# Swapping residues in a nanobody against a DUF427 protein

A histidine sits on one strand of a DUF427 domain-containing protein from Alphaproteobacteria, offering a binder both a ring to lean on and a backbone to pair with. The starting nanobody meets it with its CDR3 loop.

Target sequence: MTAQCLDKDIKISPIKGRAHVLFDGAEIASSTKAMQLDEPGSPLRIYFPREDIQPSILEETETRTHCPYKGEAWYCTIKTLTATGTDQVWYYPDPCPLVEPIRDMLAFWGDRIEVRLSEV

Starting nanobody: QVQLQESGGGLVQAGGSLRLSCAASGNTSIIDYMGWYRQAPGKERELVASIIRDGYTYYADSVKGRFTISRDNAKNTVYLQMNSLKPEDTAVYYCAAGKRPNPDAYYKVNKGYAYWGQGTQVTVSS

A model of the two together, with the target as the first chain:
Amino acid sequence: MTAQCLDKDIKISPIKGRAHVLFDGAEIASSTKAMQLDEPGSPLRIYFPREDIQPSILEETETRTHCPYKGEAWYCTIKTLTATGTDQVWYYPDPCPLVEPIRDMLAFWGDRIEVRLSEV
Amino acid sequence: QVQLQESGGGLVQAGGSLRLSCAASGNTSIIDYMGWYRQAPGKERELVASIIRDGYTYYADSVKGRFTISRDNAKNTVYLQMNSLKPEDTAVYYCAAGKRPNPDAYYKVNKGYAYWGQGTQVTVSS
């Protein structure tokens, strides 16, 4: 299957301050190096360096999806002692050129996920 | 808890047209995308076309320009208009449907659609 990379007015910039991810009420990521992705028609998405995620709570899955502007997304499940967030984490190991700055960085969405920005 | 029913297959001469339909029933509110796969004898099942609720479509190179996927959200039905049919289009065509893992996804590229139809035979004679 041949993937296409189409153009879109996507803007990527470093966040200001600190980004946080809470899962089931507990902070699982905190970063001053996260990237903000602004895609027309979509909510802002924050992408985190993998080193800023608690180690060992992520389990790679076989789920793959495709975005014509970003490429093929690979997925992880969040597993903590008390909760599981199936396929709530994704990243692009081989992104479309338009979004090269988020290569391998993690995005989070789903039930029990909260992404917060703090400090200006 | 979602059921898919294909219809519209049959025998057609090369150069002809067919229109496949796939109606979803059950808990259809969880369906974000629908697609068509096909499997010829002795071959792997391959993605032919897909469409998401937002209207974005994908086509395999082998069918671009000949096939058109469309969706009627009110009827929870997806259609595959198949024009300029060739003998190599002969296959069982399967409807598939699933929920996107997040809003930034457009379509699934591997196996793992949540729901599958029973399939409808399309035979194109030379």

Every structure and outcome here is computed, and none is measured. Numbering runs sequentially along each chain rather than following an antibody scheme. Each trial makes swaps in the template, the best nanobody so far.

## Trial 1: N102M and D104F

Binder N102 hydrogen-bonds to target Y75, D104 forms a salt bridge with target R45, and both touch target W90. With N102M and D104F, the design badly underperforms the template in silico. No reliable pose emerges, perhaps because hydrophobic side chains cannot replace those polar links.

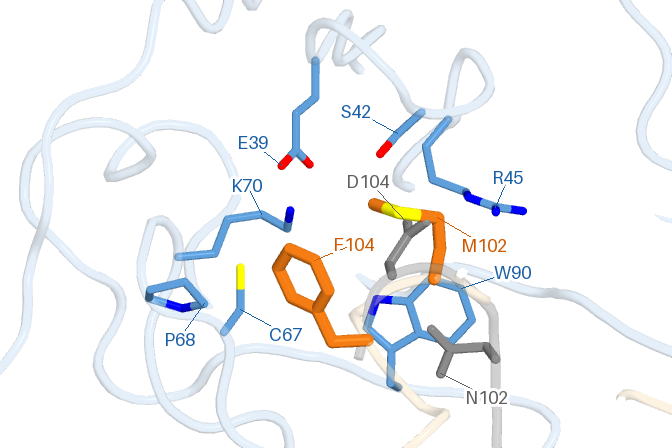
N102M and D104F near target R45, K70 and W90, with old side chains gray, new ones orange and target residues blue. In every panel, a dashed line is a polar contact in that particular model; only those that persist from model to model count as bonds in the text.

## Trial 2: P101L

Binder P101 rests against target T65 and Y75. P101L underperforms by a wide margin in silico. The binder's placement becomes uncertain, suggesting that proline's rigid ring helps shape CDR3.

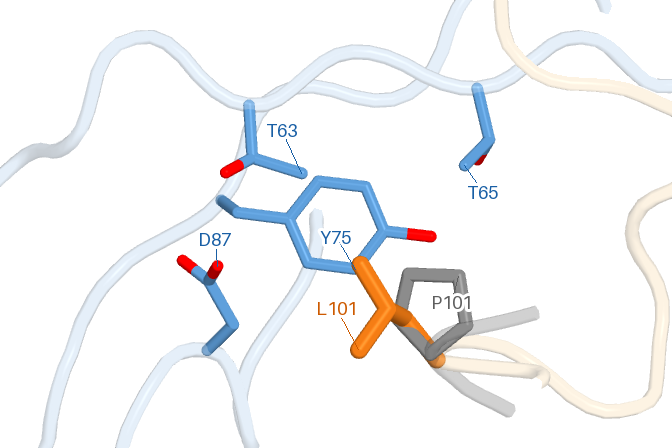
P101L beside target T65 and Y75.

## Trial 3: Y56F and Y107P

Y56F alters a CDR2 contact with target P68, while Y107P replaces a CDR3 residue whose backbone pairs with the target's histidine, H66. In silico, the pair underperforms severely. No dependable complex is predicted, possibly because proline has no backbone NH to donate.

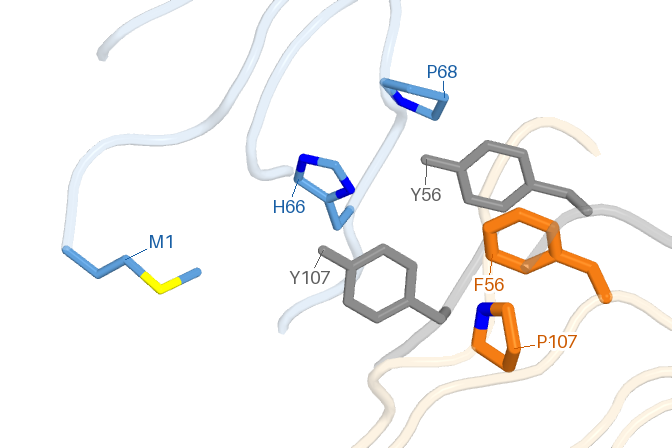
Y56F and Y107P near target H66 and P68.

## Trial 4: Y107L, V109I and N110G

Binder Y107 and V109 lie along target residues 64 to 66, and N110 bonds to the backbone of target E62. Together, Y107L, V109I and N110G underperform in silico. Leucine keeps the H66 pairing, but I109 and G110 only graze the strand, which may explain the decline.

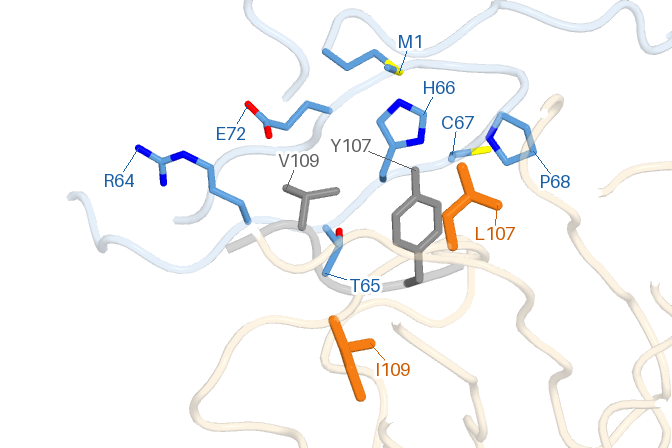
Y107L and V109I along target R64, T65 and H66.

## Trial 5: Y58A and N102W

Y58A trims a CDR2 residue that brushes target M1, and N102W enlarges the partner of target Y75, W90 and W109. The result greatly underperforms in silico. It has no settled pose, and this trial cannot separate the two swaps.

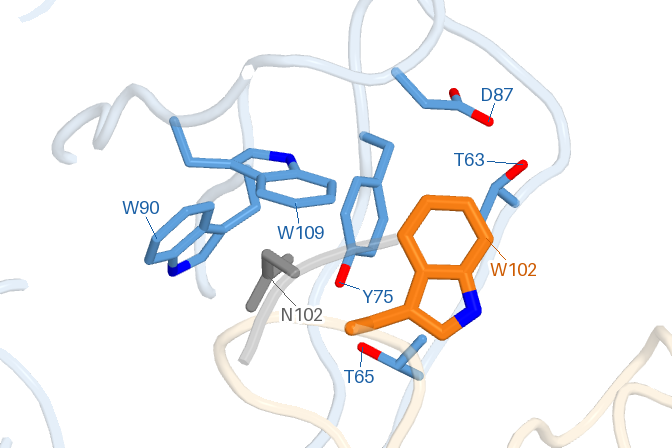
N102W among target Y75, W90 and W109.

## Trial 6: Y56A and P101L

Y56A removes the ring touching target P68, and P101L replaces the proline against target T65 and Y75. This combination underperforms in silico. A56 loses contact, while L101 meets target T63, Y75 and D87 but leaves T65. Why it suffers less than P101L alone is unclear.

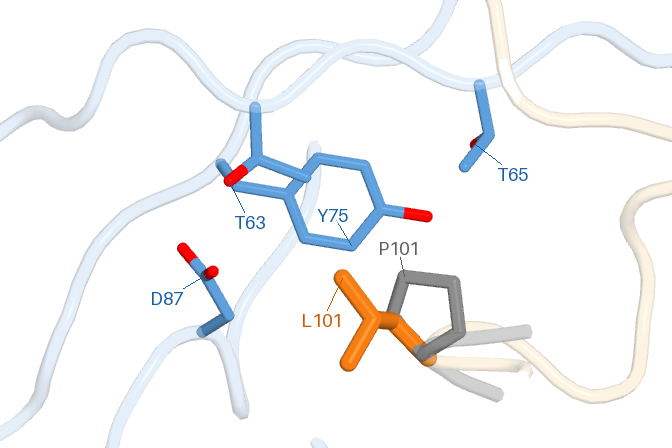
P101L with target T63, Y75 and D87.

## Trial 7: N102W

N102W now comes alone, replacing the asparagine bonded to target Y75. It underperforms heavily in silico, with no trustworthy pose. Tryptophan is probably too bulky for a spot already lined by target aromatics.

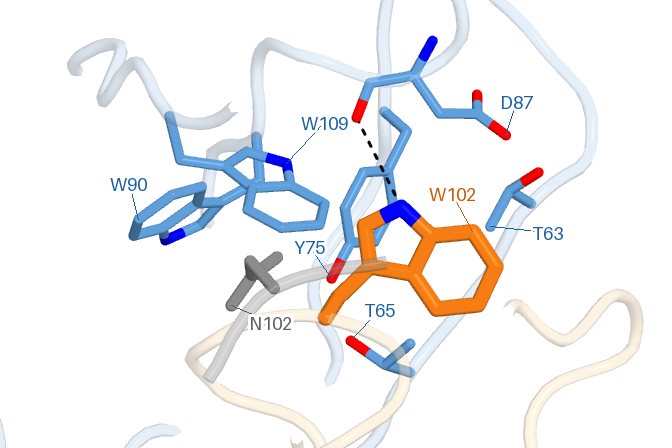
N102W near target Y75, W90 and W109.

## Trial 8: D104E, V109I and N110Y

Binder D104 pairs with target R45, V109 covers target R64 to H66, and N110 bonds to target E62. With D104E, V109I and N110Y, the design far outperforms the template in silico and takes its place.

Glutamate, one carbon longer, bridges target R45 and K70 and hydrogen-bonds to target Y47, W90 and Y92, despite the like charge of target E39 nearby. Y110 lies against target E62 and T63 and adds a backbone bond to target R64, while I109 touches target T65. Both longer reach and added strand pairing plausibly contribute.

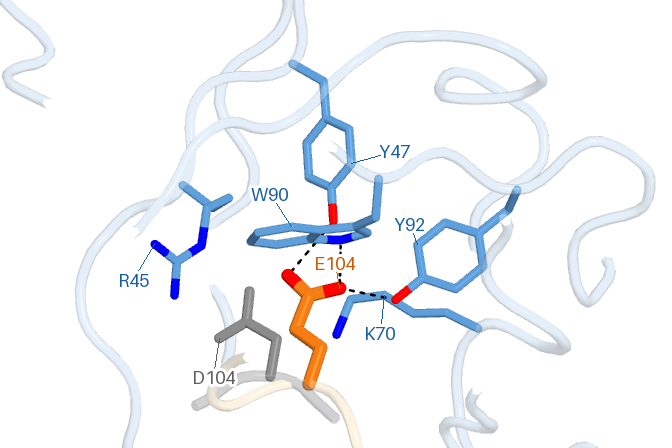
D104E amid target R45, Y47, K70, W90 and Y92.

## Trial 9: E104D, I109V and G112P

E104D and I109V shorten the residues meeting that polar cluster and target T65, and G112P replaces a glycine with no stable contact. In silico, the trio underperforms sharply. D104 keeps only target R45 and W90, V109 skims the strand, and P112 finds no partner. Lost reach is a likely cause.

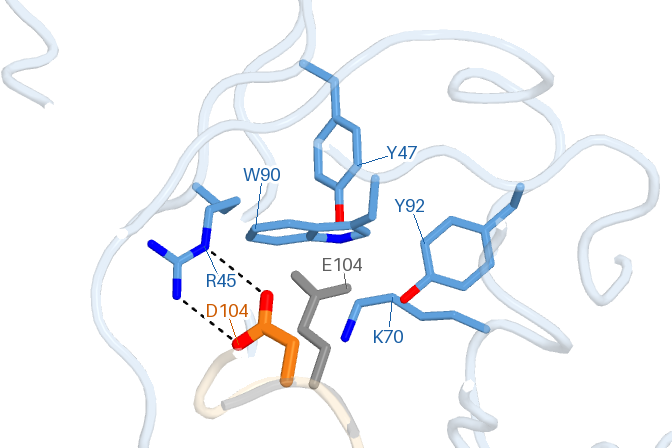
E104D with target R45, K70 and W90.

## Trial 10: Y56W, Y107F and Y113R

Binder Y56 touches target P68, Y107 meets target H66 and P68, and Y113 hydrogen-bonds to target D87. Swapping in Y56W, Y107F and Y113R makes the design underperform greatly in silico. W56 still reaches P68, but F107 loses its backbone bond and R113 hardly meets D87, despite their opposite charges. Either loss could matter.

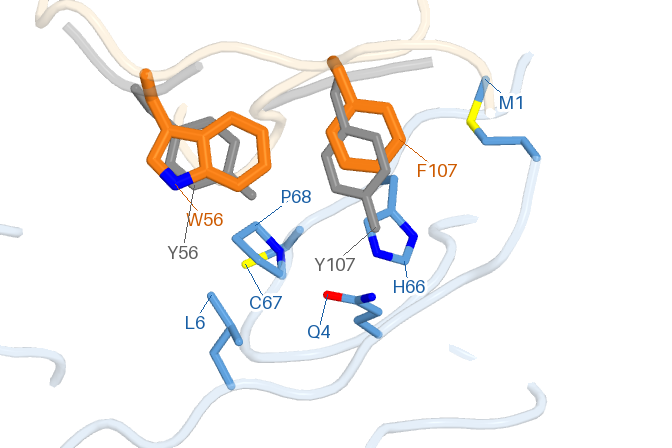
Y56W and Y107F around target H66 and P68.

## Trial 11: I52L and I109V

I52L changes a CDR2 residue with no lasting target contact, and I109V shortens the side chain on target T65. These conservative swaps underperform by a large margin in silico. V109 loses its hold, though binder Y107 gains a hydrogen bond to target H66. The missing methyl may matter, or L52 may disturb the nanobody internally.

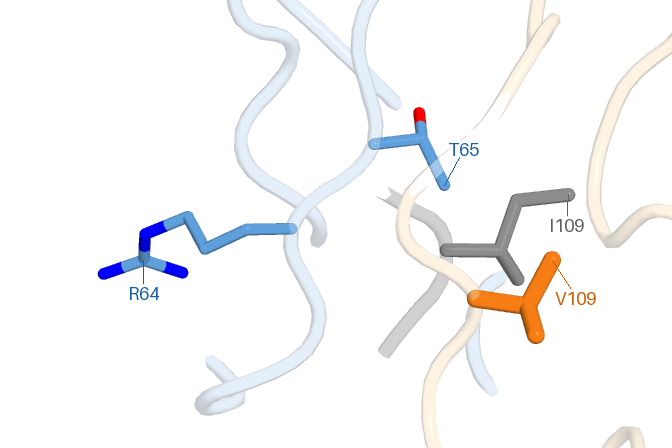
I109V beside target R64 and T65.

## Trial 12: Y107F

Y107F removes just the hydroxyl from the binder ring against target H66 and P68. It underperforms drastically in silico, leaving no convincing pose. The tyrosine's contacts do not explain so large an effect.

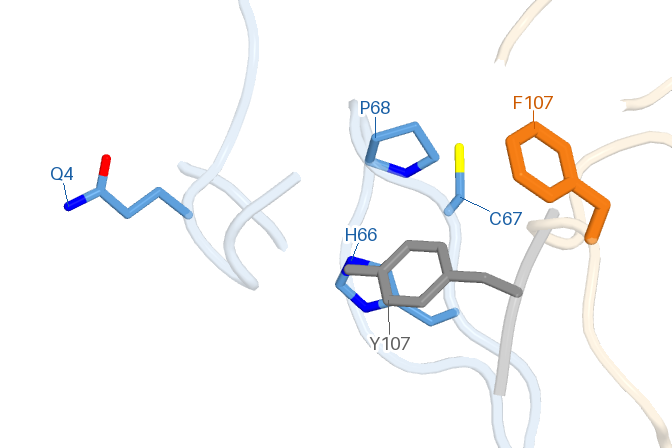
Y107F near target H66 and P68.

## Trial 13: E104D

E104D alone shortens the acid bridging target R45 and K70. The template far outperforms it in silico. Aspartate retains R45 but loses K70 and the hydrogen bonds to target Y47, W90 and Y92. Since the charge is unchanged, length appears decisive.

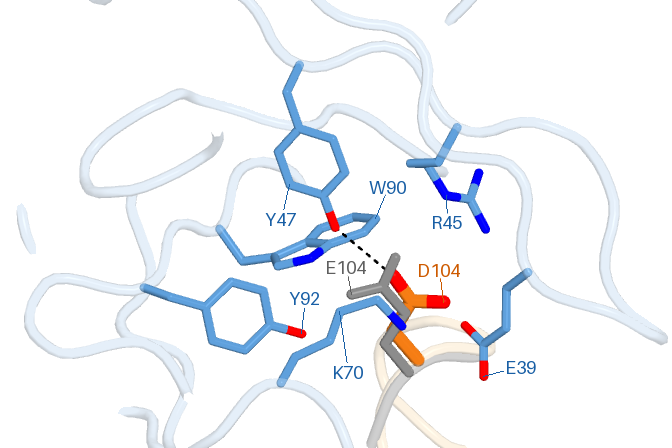
E104D among target R45, Y47, K70, W90 and Y92.

## Trial 14: K108V and G112P

Binder K108 leans on target H66, while G112 has no regular partner. K108V with G112P outperforms the template in silico, and both swaps carry forward.

V108 now meets target T65, P112 meets target T63, and I109 gains a backbone bond to target R64. Some contacts fade, including binder Y56 on target P68. Valine favors extended backbones and proline limits motion, so together they may fit the loop to the strand.

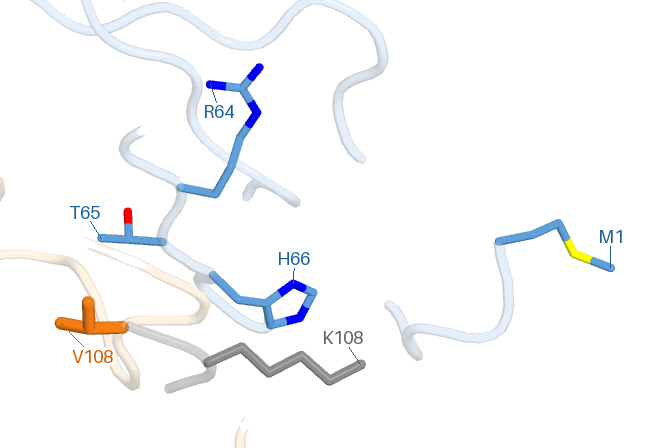
K108V along target R64, T65 and H66.

## Trial 15: K111S

Binder K111 lies against target T63. In silico, K111S outperforms the template and becomes part of it. Serine only brushes T63, while binder Y113 gains contact with target D87. Removing the long lysine may let neighboring residues settle closer.

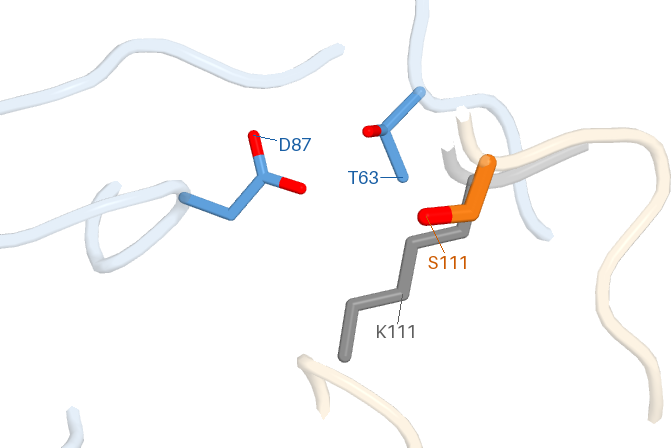
K111S near target T63 and D87.

## Trial 16: P101N, Y106V and S111T

Binder P101 touches target T65 and Y75, Y106 spans target C67 to Y69, and S111 grazes target T63. The design with P101N, Y106V and S111T underperforms steeply in silico. N101 shifts to target D87, and V106 keeps its backbone bond to target H66 but covers only P68. These losses seem to outweigh a new hydrogen bond from T111 to T63.

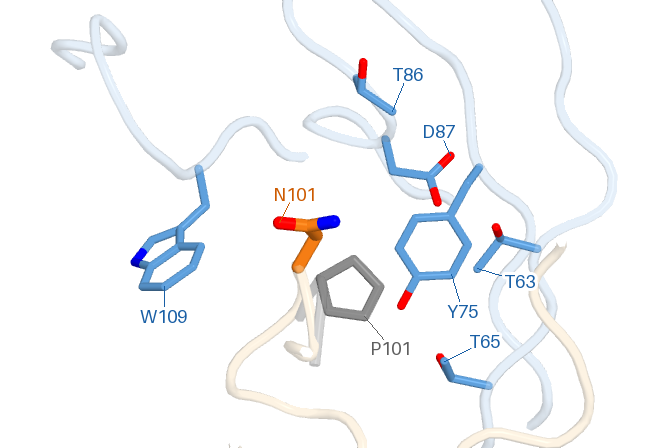
P101N with target T65, Y75 and D87.

## Trial 17: Y107T and Y113L

Binder Y107 pairs with target H66, and Y113 rests on target T61, T86 and D87. Y107T with Y113L roughly matches the template in silico, and neither swap is kept. T107 preserves the backbone bond, while L113 makes only glancing contact. Regained contacts elsewhere, such as binder Y56 on target P68, may compensate.

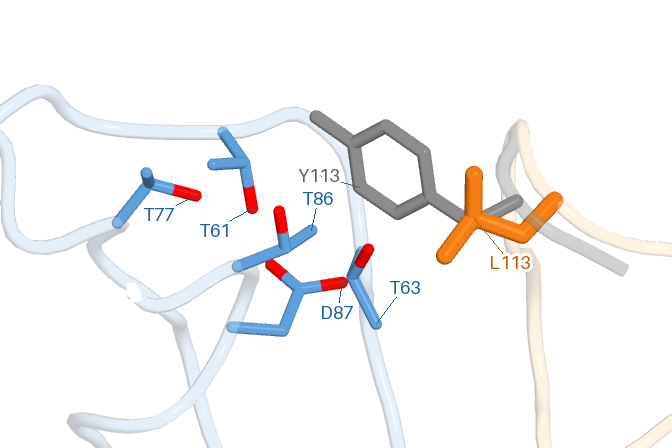
Y113L near target T61, T86 and D87.

## What this target wants

The best design comes from trial 15 and carries D104E, K108V, V109I, N110Y, K111S and G112P. It far outperforms the start in silico, with a confidently predicted interface.

Final nanobody: QVQLQESGGGLVQAGGSLRLSCAASGNTSIIDYMGWYRQAPGKERELVASIIRDGYTYYADSVKGRFTISRDNAKNTVYLQMNSLKPEDTAVYYCAAGKRPNPEAYYVIYSPYAYWGQGTQVTVSS

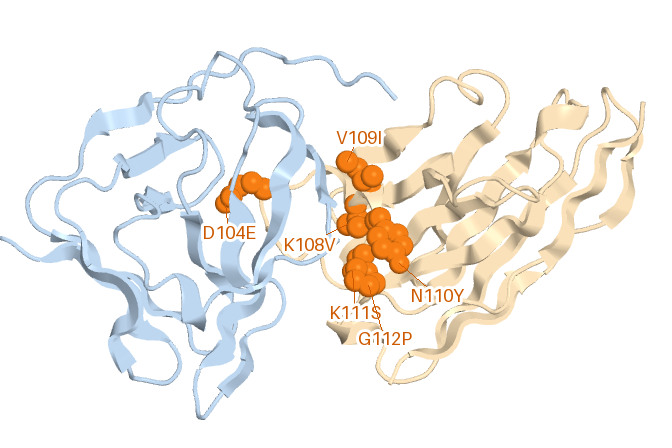
The final complex, with the target pale blue, the binder pale orange and side chains that differ from the start as orange spheres.

The predictions favor a CDR3 that pairs backbones with the target strand, with binder positions 106 and 107 at target H66, and 109 and 110 at target R64. They also favor proline at binder position 101, a compact asparagine at 102 among the target's aromatics, and glutamate at 104, although its only contact in the final model is the salt bridge to target R45.

Further along the binder, serine is preferred to lysine at 111. Tyrosines at 106 and 110, branched hydrophobics at 108 and 109, and proline at 112 appear to suit the site, but were tested only alongside other swaps.

The predictions disfavor leucine at 101, bulk at 102 and a shorter acid at 104. Tyrosine is the safest choice at 107: phenylalanine fares poorly there, though threonine is tolerated in one later combination.